# Substitutions in a minibinder against an ArnR1-like winged helix domain

The target is an ArnR1-like winged helix-turn-helix domain-containing protein from a marine sediment metagenome, and the sequence shown may be just one domain of it.

Target: MRRNDLDICADILRITRDGAKKTHIVYKANLNFNMIKRYLKRLIGGELLTLADGHYTATNRGLSWLSRYEDLSYVSAMSPEAAAIVV

Starting minibinder, 90 residues: SIEEMVFSLYKNAPSSFAEMFKEIDQKGSPELRKVLDEFDNADPNSEFFFSDESVREFGKKLSKMSPSDLYQAFGDSGDENIKILAEAVQ

Predicted complex (target, then binder):
């Protein structure tokens, strides 16, 4: 409920950093199955995630995206003054 | 039956259904974790992430597990729906 689309994508990429099976993603992401399916299709289509032998794994592009996401989230958690300087 | 209870969780209580994965992965016997692994290996490119058929097969395989294997995973569950399933295997 609290998470936006980007937060959910980041969670999935974190979960799949070293590879994860779909039942593992489901319980770690704490999402409805239909929502997870859509995010997985989007991430694979954008080449941020791969699927091989039943394992979902974040790609190098996916991990780069996650790093940028985490940098932005850190800035957003700072005071408004500090966040304005970093942008 | 265990199969019907599992399918009901899938349809009506998806958070409890997902909690079963966690409890099997963390507390399940090797045999029970193999059942979860077989469920995981359903076609990942399927238009349906979990098909009704694969969930039915998962529940059927769980119903054939020994009561002790099922209690190992589910007997001390904090999830109310899983507690009900665990009592039904007695």

The site on the target takes in helical residues K22, T23, H24, V26, Y27, F33, N34, I36, K37 and L40, strand residue L51, and loop residues K21, D53 and G54. Every complex here is modeled, so both structures and binding outcomes are predictions, not measurements.

Each design places substitutions on the template, the best binder so far, and is compared with it. The template changes only when a design improves on it.

## F17E and F39L

The binder's F17, in helix 2, rests against target F33, while its F39, in helix 3, touches target T23. Replacing both leaves predicted affinity about the same. E17 and L39 keep those partners, and binder A18 now packs against target V26. Neither contact appears to require an aromatic ring.

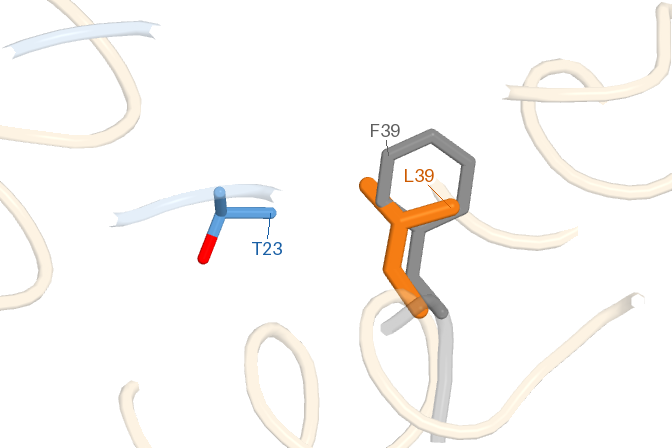
F39L beside target T23, with the old side chain in gray, the new one in orange and the target in blue. Only one of the repeated predictions is pictured each time, with dashes for its possible hydrogen bonds; a bond that most other predictions lack is treated as absent in the text.

## P14I and K22Y

In helix 2, binder P14 contacts target F33 and binder K22 lies against target Y27. This pair of substitutions is predicted to weaken binding. Both new side chains keep the same partners, so the contacts do not explain the loss.

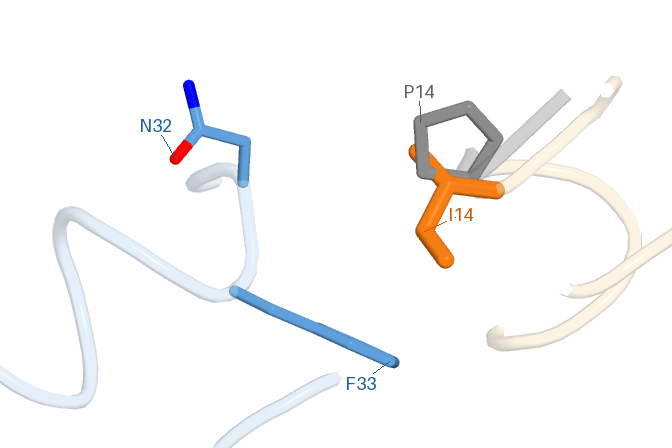
P14I with target N32 and F33.

## F48W

Binder F48, a loop residue, only grazes target K37. With tryptophan here, predicted binding is essentially unchanged. The larger ring is just as peripheral, probably leaving its extra surface unused.

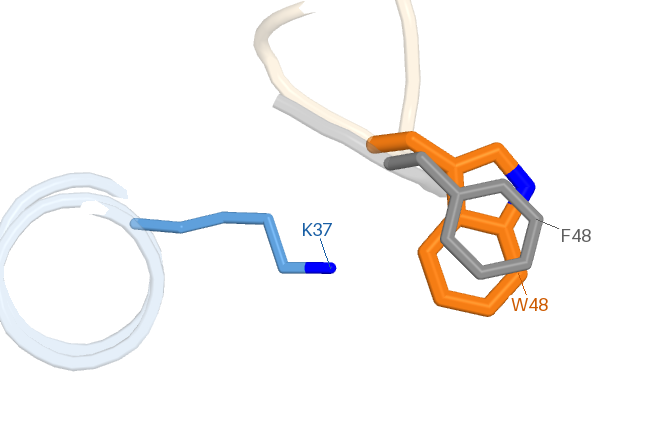
F48W near target K37.

## Y10L and D37P

Binder Y10, in helix 1, packs against target F33, and binder D37, in helix 3, forms a salt bridge with target K21. Predicted affinity falls sharply, and the model cannot place the binder with confidence. Proline carries no charge and tends to disrupt helices, which makes it a plausible culprit, although Y10L may contribute too.

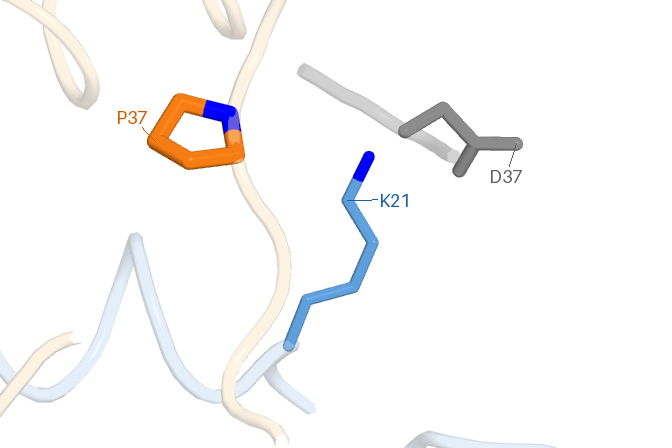
D37P near target K21, with the variant overlaid on the template's pose.

## A42Y

Binder A42 sits in the loop after helix 3, lightly brushing target K22. The calculation shows no real preference between alanine and tyrosine. Y42 finds no lasting partner on the target, and A42 stays in the template.

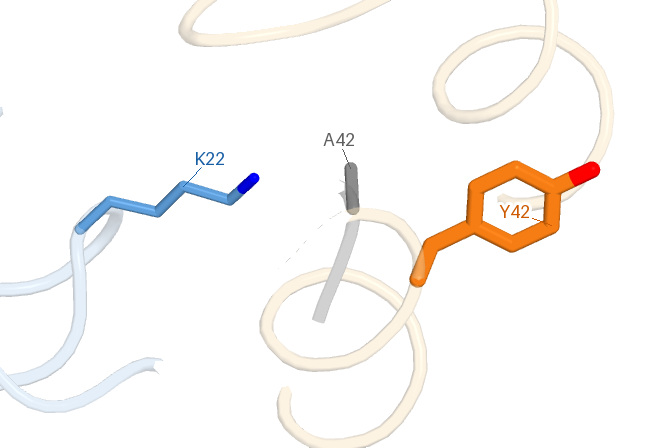
A42Y beside target K22.

## K22W

Binder K22 lies along target Y27, and this time it is replaced alone. Predicted binding is weaker. Tryptophan still reaches Y27, as tyrosine did earlier, so touching that ring is not enough. Lysine's flexible, positively charged chain may suit the aromatic face better than a second ring does.

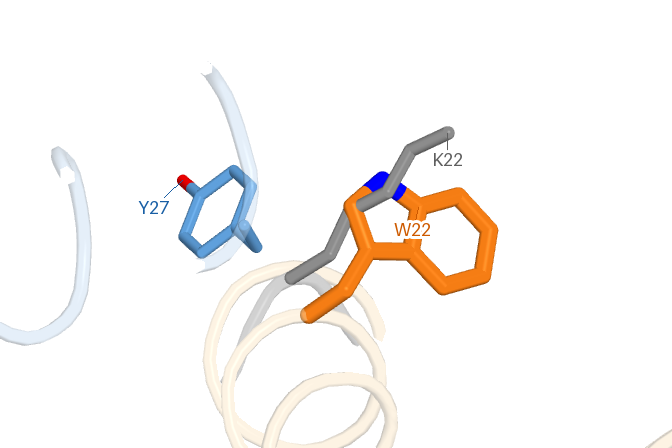
K22W against target Y27.

## P44I and F49L

Both positions are in the binder's loop. P44 skims target L51, while F49 packs among target K22, V26, K37, L40 and Y56 and forms a backbone hydrogen bond to K22.

Together the substitutions are predicted to strengthen binding, and this design becomes the template. L49 keeps the hydrogen bond and nestles against target K22, I36 and K37, while I44 lightly touches target K37, L51 and G54. Leucine may fit the site more comfortably, or losing proline may let the loop settle. The two effects cannot be separated here.

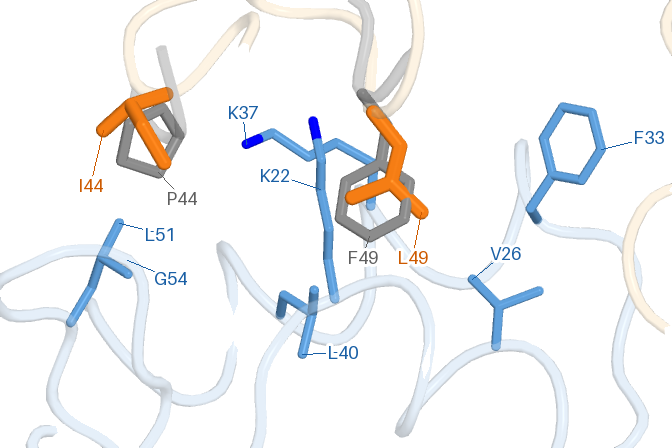
F49L and P44I amid target K22, V26, F33, K37, L40, L51 and G54.

## R33K

Binder R33, in helix 3, has no persistent contact with the target. Predicted affinity holds steady with lysine. The new residue also stays clear of the target and preserves the charge, so little probably changes at the interface.

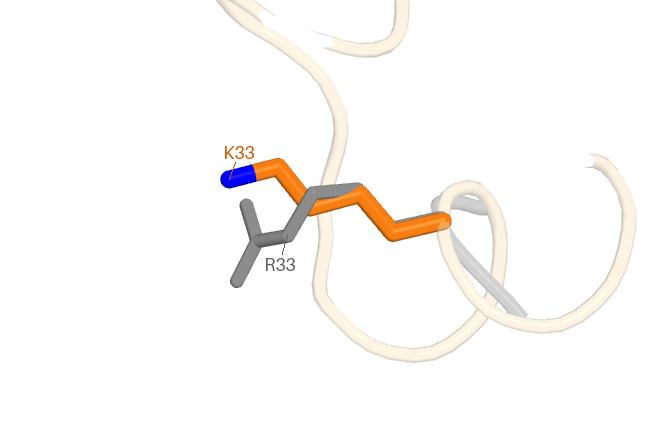
R33K, with no target residue near enough to draw.

## A18M and N41T

Binder A18, in helix 2, sits at the edge of target V26 and Y27. Binder N41, in helix 3, brushes target K21, D53 and G54.

The design is disfavored by the calculation. M18 packs against target V26, Y27, N30 and F33, whereas T41 loses touch with the target. Methionine may crowd the interface, or the β-branched threonine may suit its helix poorly. Either way, wider contact does not guarantee a better prediction.

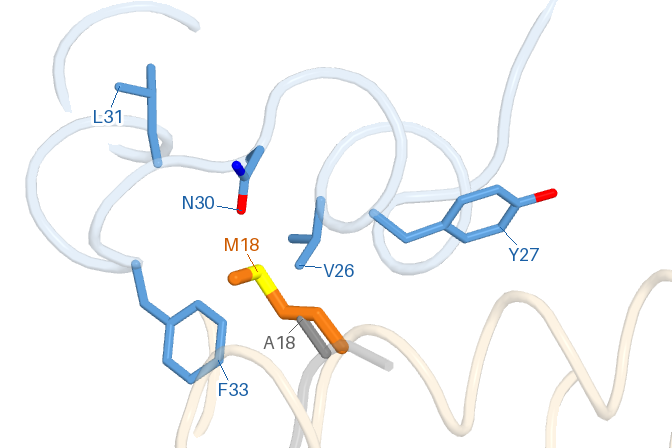
A18M among target V26, Y27, N30, L31 and F33.

## L36S

Binder L36, in helix 3, packs against target T23. Serine here is predicted to destabilize the complex. It makes no steady contact, and the neighboring packing shifts: binder Y10 and P14 lose target F33, binder A18 and F21 gain it, and F21 leaves target V26. Leucine's hydrophobic bulk probably both covers T23 and helps hold the binder's helices in position.

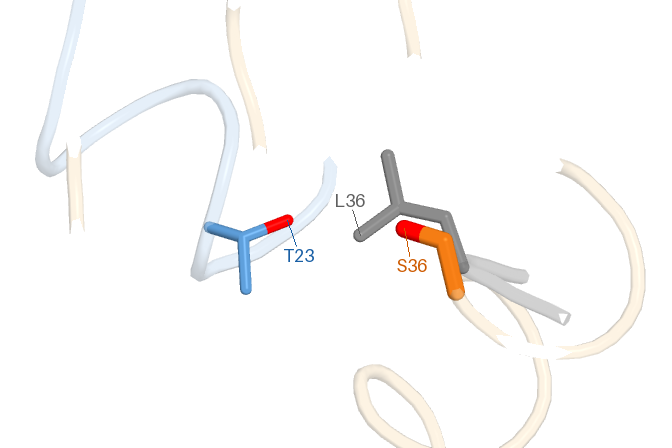
L36S beside target T23.

## E38A and N41H

In helix 3, binder E38 has no steady target partner, and binder N41 makes only glancing contact with target K21, D53 and G54.

Predicted affinity rises, and both substitutions are carried forward. H41 hydrogen-bonds to the backbone of target D53 and rests on G54, while binder I44 now packs against target L51. Histidine's new grip on this target loop is the likeliest reason, though A38, which stays off the target, could help by stabilizing its helix.

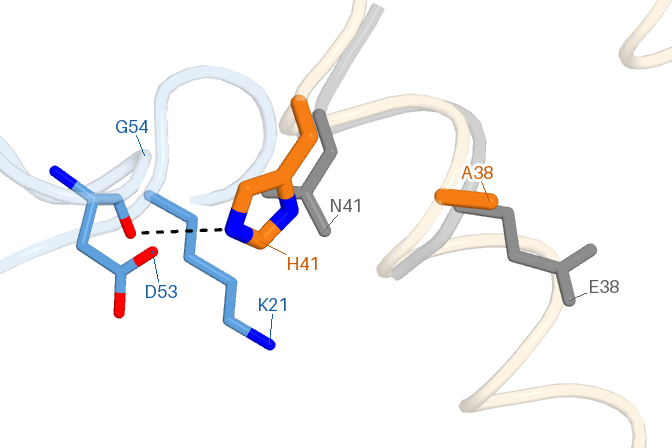
N41H and E38A, shown with target K21, D53 and G54.

## E4D

Binder E4 lies in helix 1, without lasting contact with the target. Shortening it to aspartate is favored by the calculation, and D4 joins the template. It makes no steady contact either, so the interface offers no explanation for the gain.

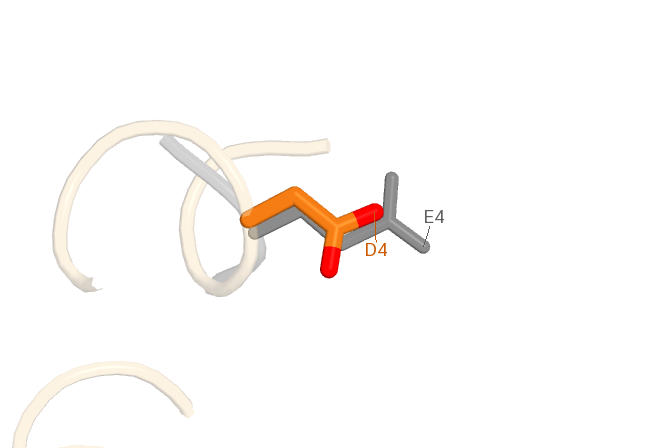
E4D, with no target residue within drawing range.

## Y10W and L36F

Binder Y10 packs against target F33, and binder L36 against target T23. With both enlarged, predicted binding is much weaker. W10 and F36 keep those partners, but binder H41 loses its hydrogen bond to target D53. The added bulk, at either position or both, may nudge helix 3 out of place.

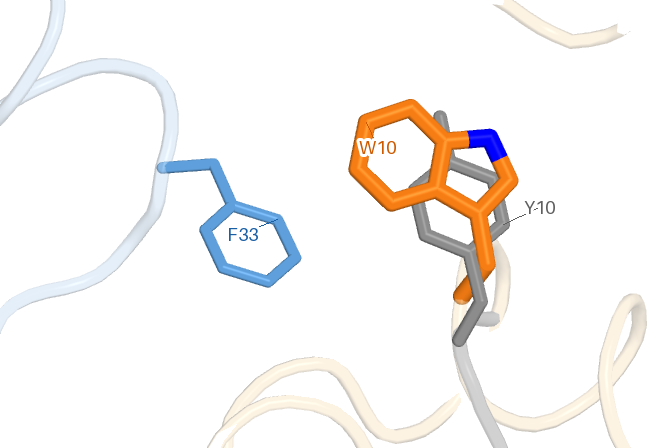
Y10W against target F33.

## D25M and D37G

Binder D25, in helix 2, packs against target Y27 and hydrogen-bonds to it, while binder D37 pairs with target K21. These substitutions are predicted to destabilize the complex severely, and no reliable binding arrangement emerges. Neither replacement can reproduce the polar interaction of its aspartate, and glycine may also loosen helix 3. How the loss divides between them is unknown.

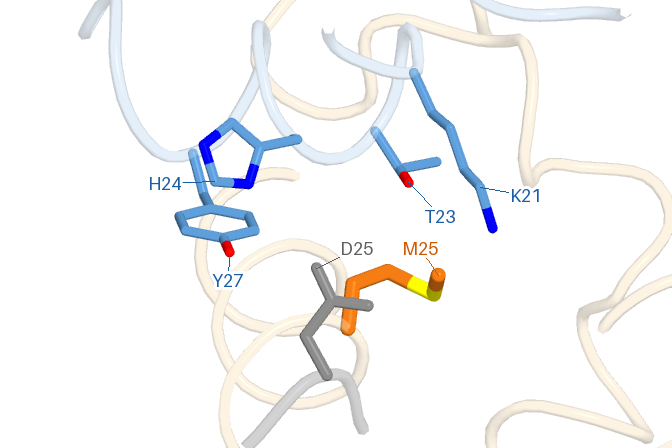
D25M near target K21, T23, H24 and Y27, with the variant superimposed on the template's pose.

## D37A and F39H

Binder D37 supplies the salt bridge to target K21, and binder F39 lies against target T23. Predicted affinity drops steeply. A37 has no steady partner, H39 merely skims target K22 and T23, and the bond from binder H41 to target D53 disappears.

Alanine suits helices, so the missing charge is a likelier cause than helix disruption. However, the polar histidine may also cover T23 less well than phenylalanine or leucine.

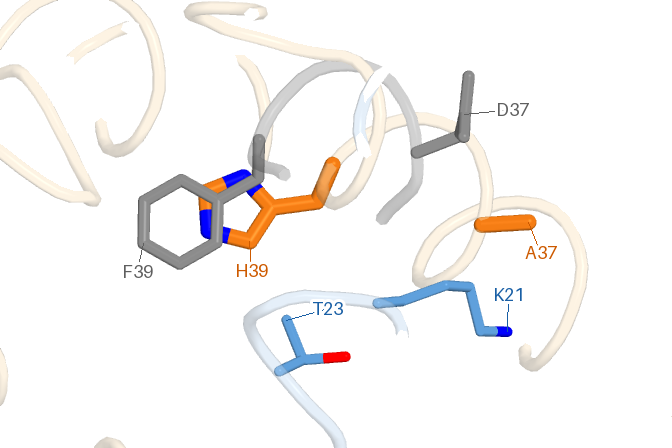
F39H and D37A with target K21 and T23.

## A42Y on the updated template

In the current template, binder A42 forms a backbone hydrogen bond to target K22. Tyrosine is now predicted to weaken binding greatly. Y42 makes no lasting contact, binder S46 loses its backbone hydrogen bond to target K37, and binder L49 comes away from target F33 and I36. Binder I44 does gain contact with target G54.

The same substitution was neutral in the starting design. The loop has since become more closely engaged at position 42, and probably cannot take a large ring without rearranging.

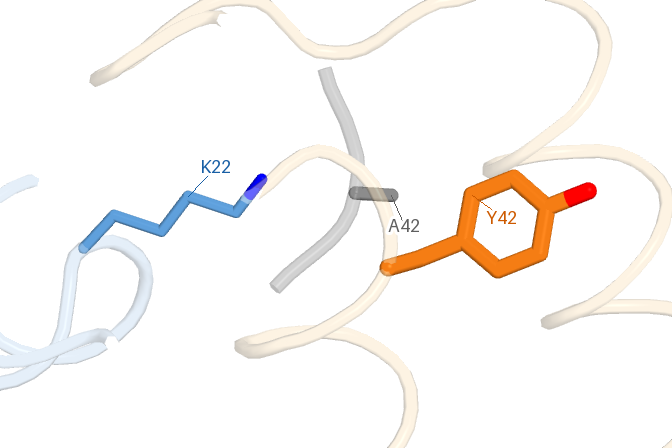
A42Y in the updated template, beside target K22.

## The resulting design

The best design combines E4D, E38A, N41H, P44I and F49L. Its predicted binding is much stronger than that of the starting minibinder, and its interface is modeled with confidence.

Final sequence: SIEDMVFSLYKNAPSSFAEMFKEIDQKGSPELRKVLDAFDHADINSEFLFSDESVREFGKKLSKMSPSDLYQAFGDSGDENIKILAEAVQ

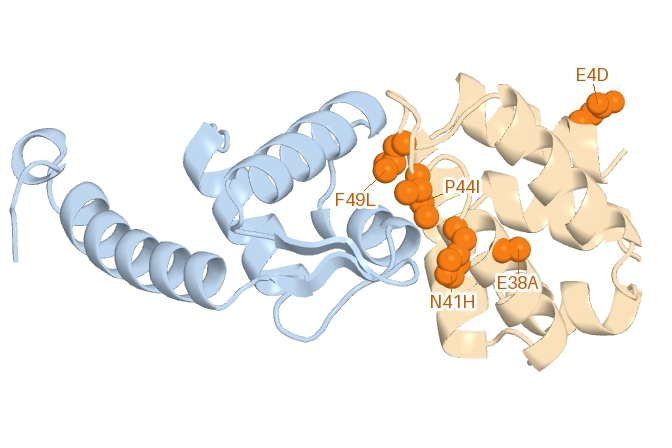
The whole final complex, with the target in pale blue, the binder in pale orange and the changed side chains as orange spheres.

## What this target wants from a binder

The predictions favor a hydrophobic center framed by polar anchors. Binder Y10, P14 and F17 gather around target F33, while F21 and F50 cover target T23 and V26. Also at T23, binder position 36 does best with leucine among the residues tried, and position 39 appears to accept phenylalanine or leucine. Against target Y27, binder K22 is preferred to an aromatic replacement.

The anchors are aspartates: binder D25 bonds to target Y27, D37 pairs with target K21, and D40 bonds to target T23. Every design lacking D37 is strongly disfavored, though each carries a second substitution. D25 is changed only alongside D37, and D40 is untested.

From the end of helix 3 into the loop, the calculation favors histidine at binder position 41 reaching target D53, a small residue at 42, isoleucine at 44 against target L51, and leucine at 49 against target I36 and K37. H41, I44 and L49 all come from paired substitutions, so their individual worth is uncertain. Aspartate at binder position 4 is also favored, for no evident reason.

The predictions argue against removing the acidic anchors, shrinking L36 to serine, enlarging binder positions 10 and 36 together, or putting a bulky ring at 42 once the loop is bonded there to the target.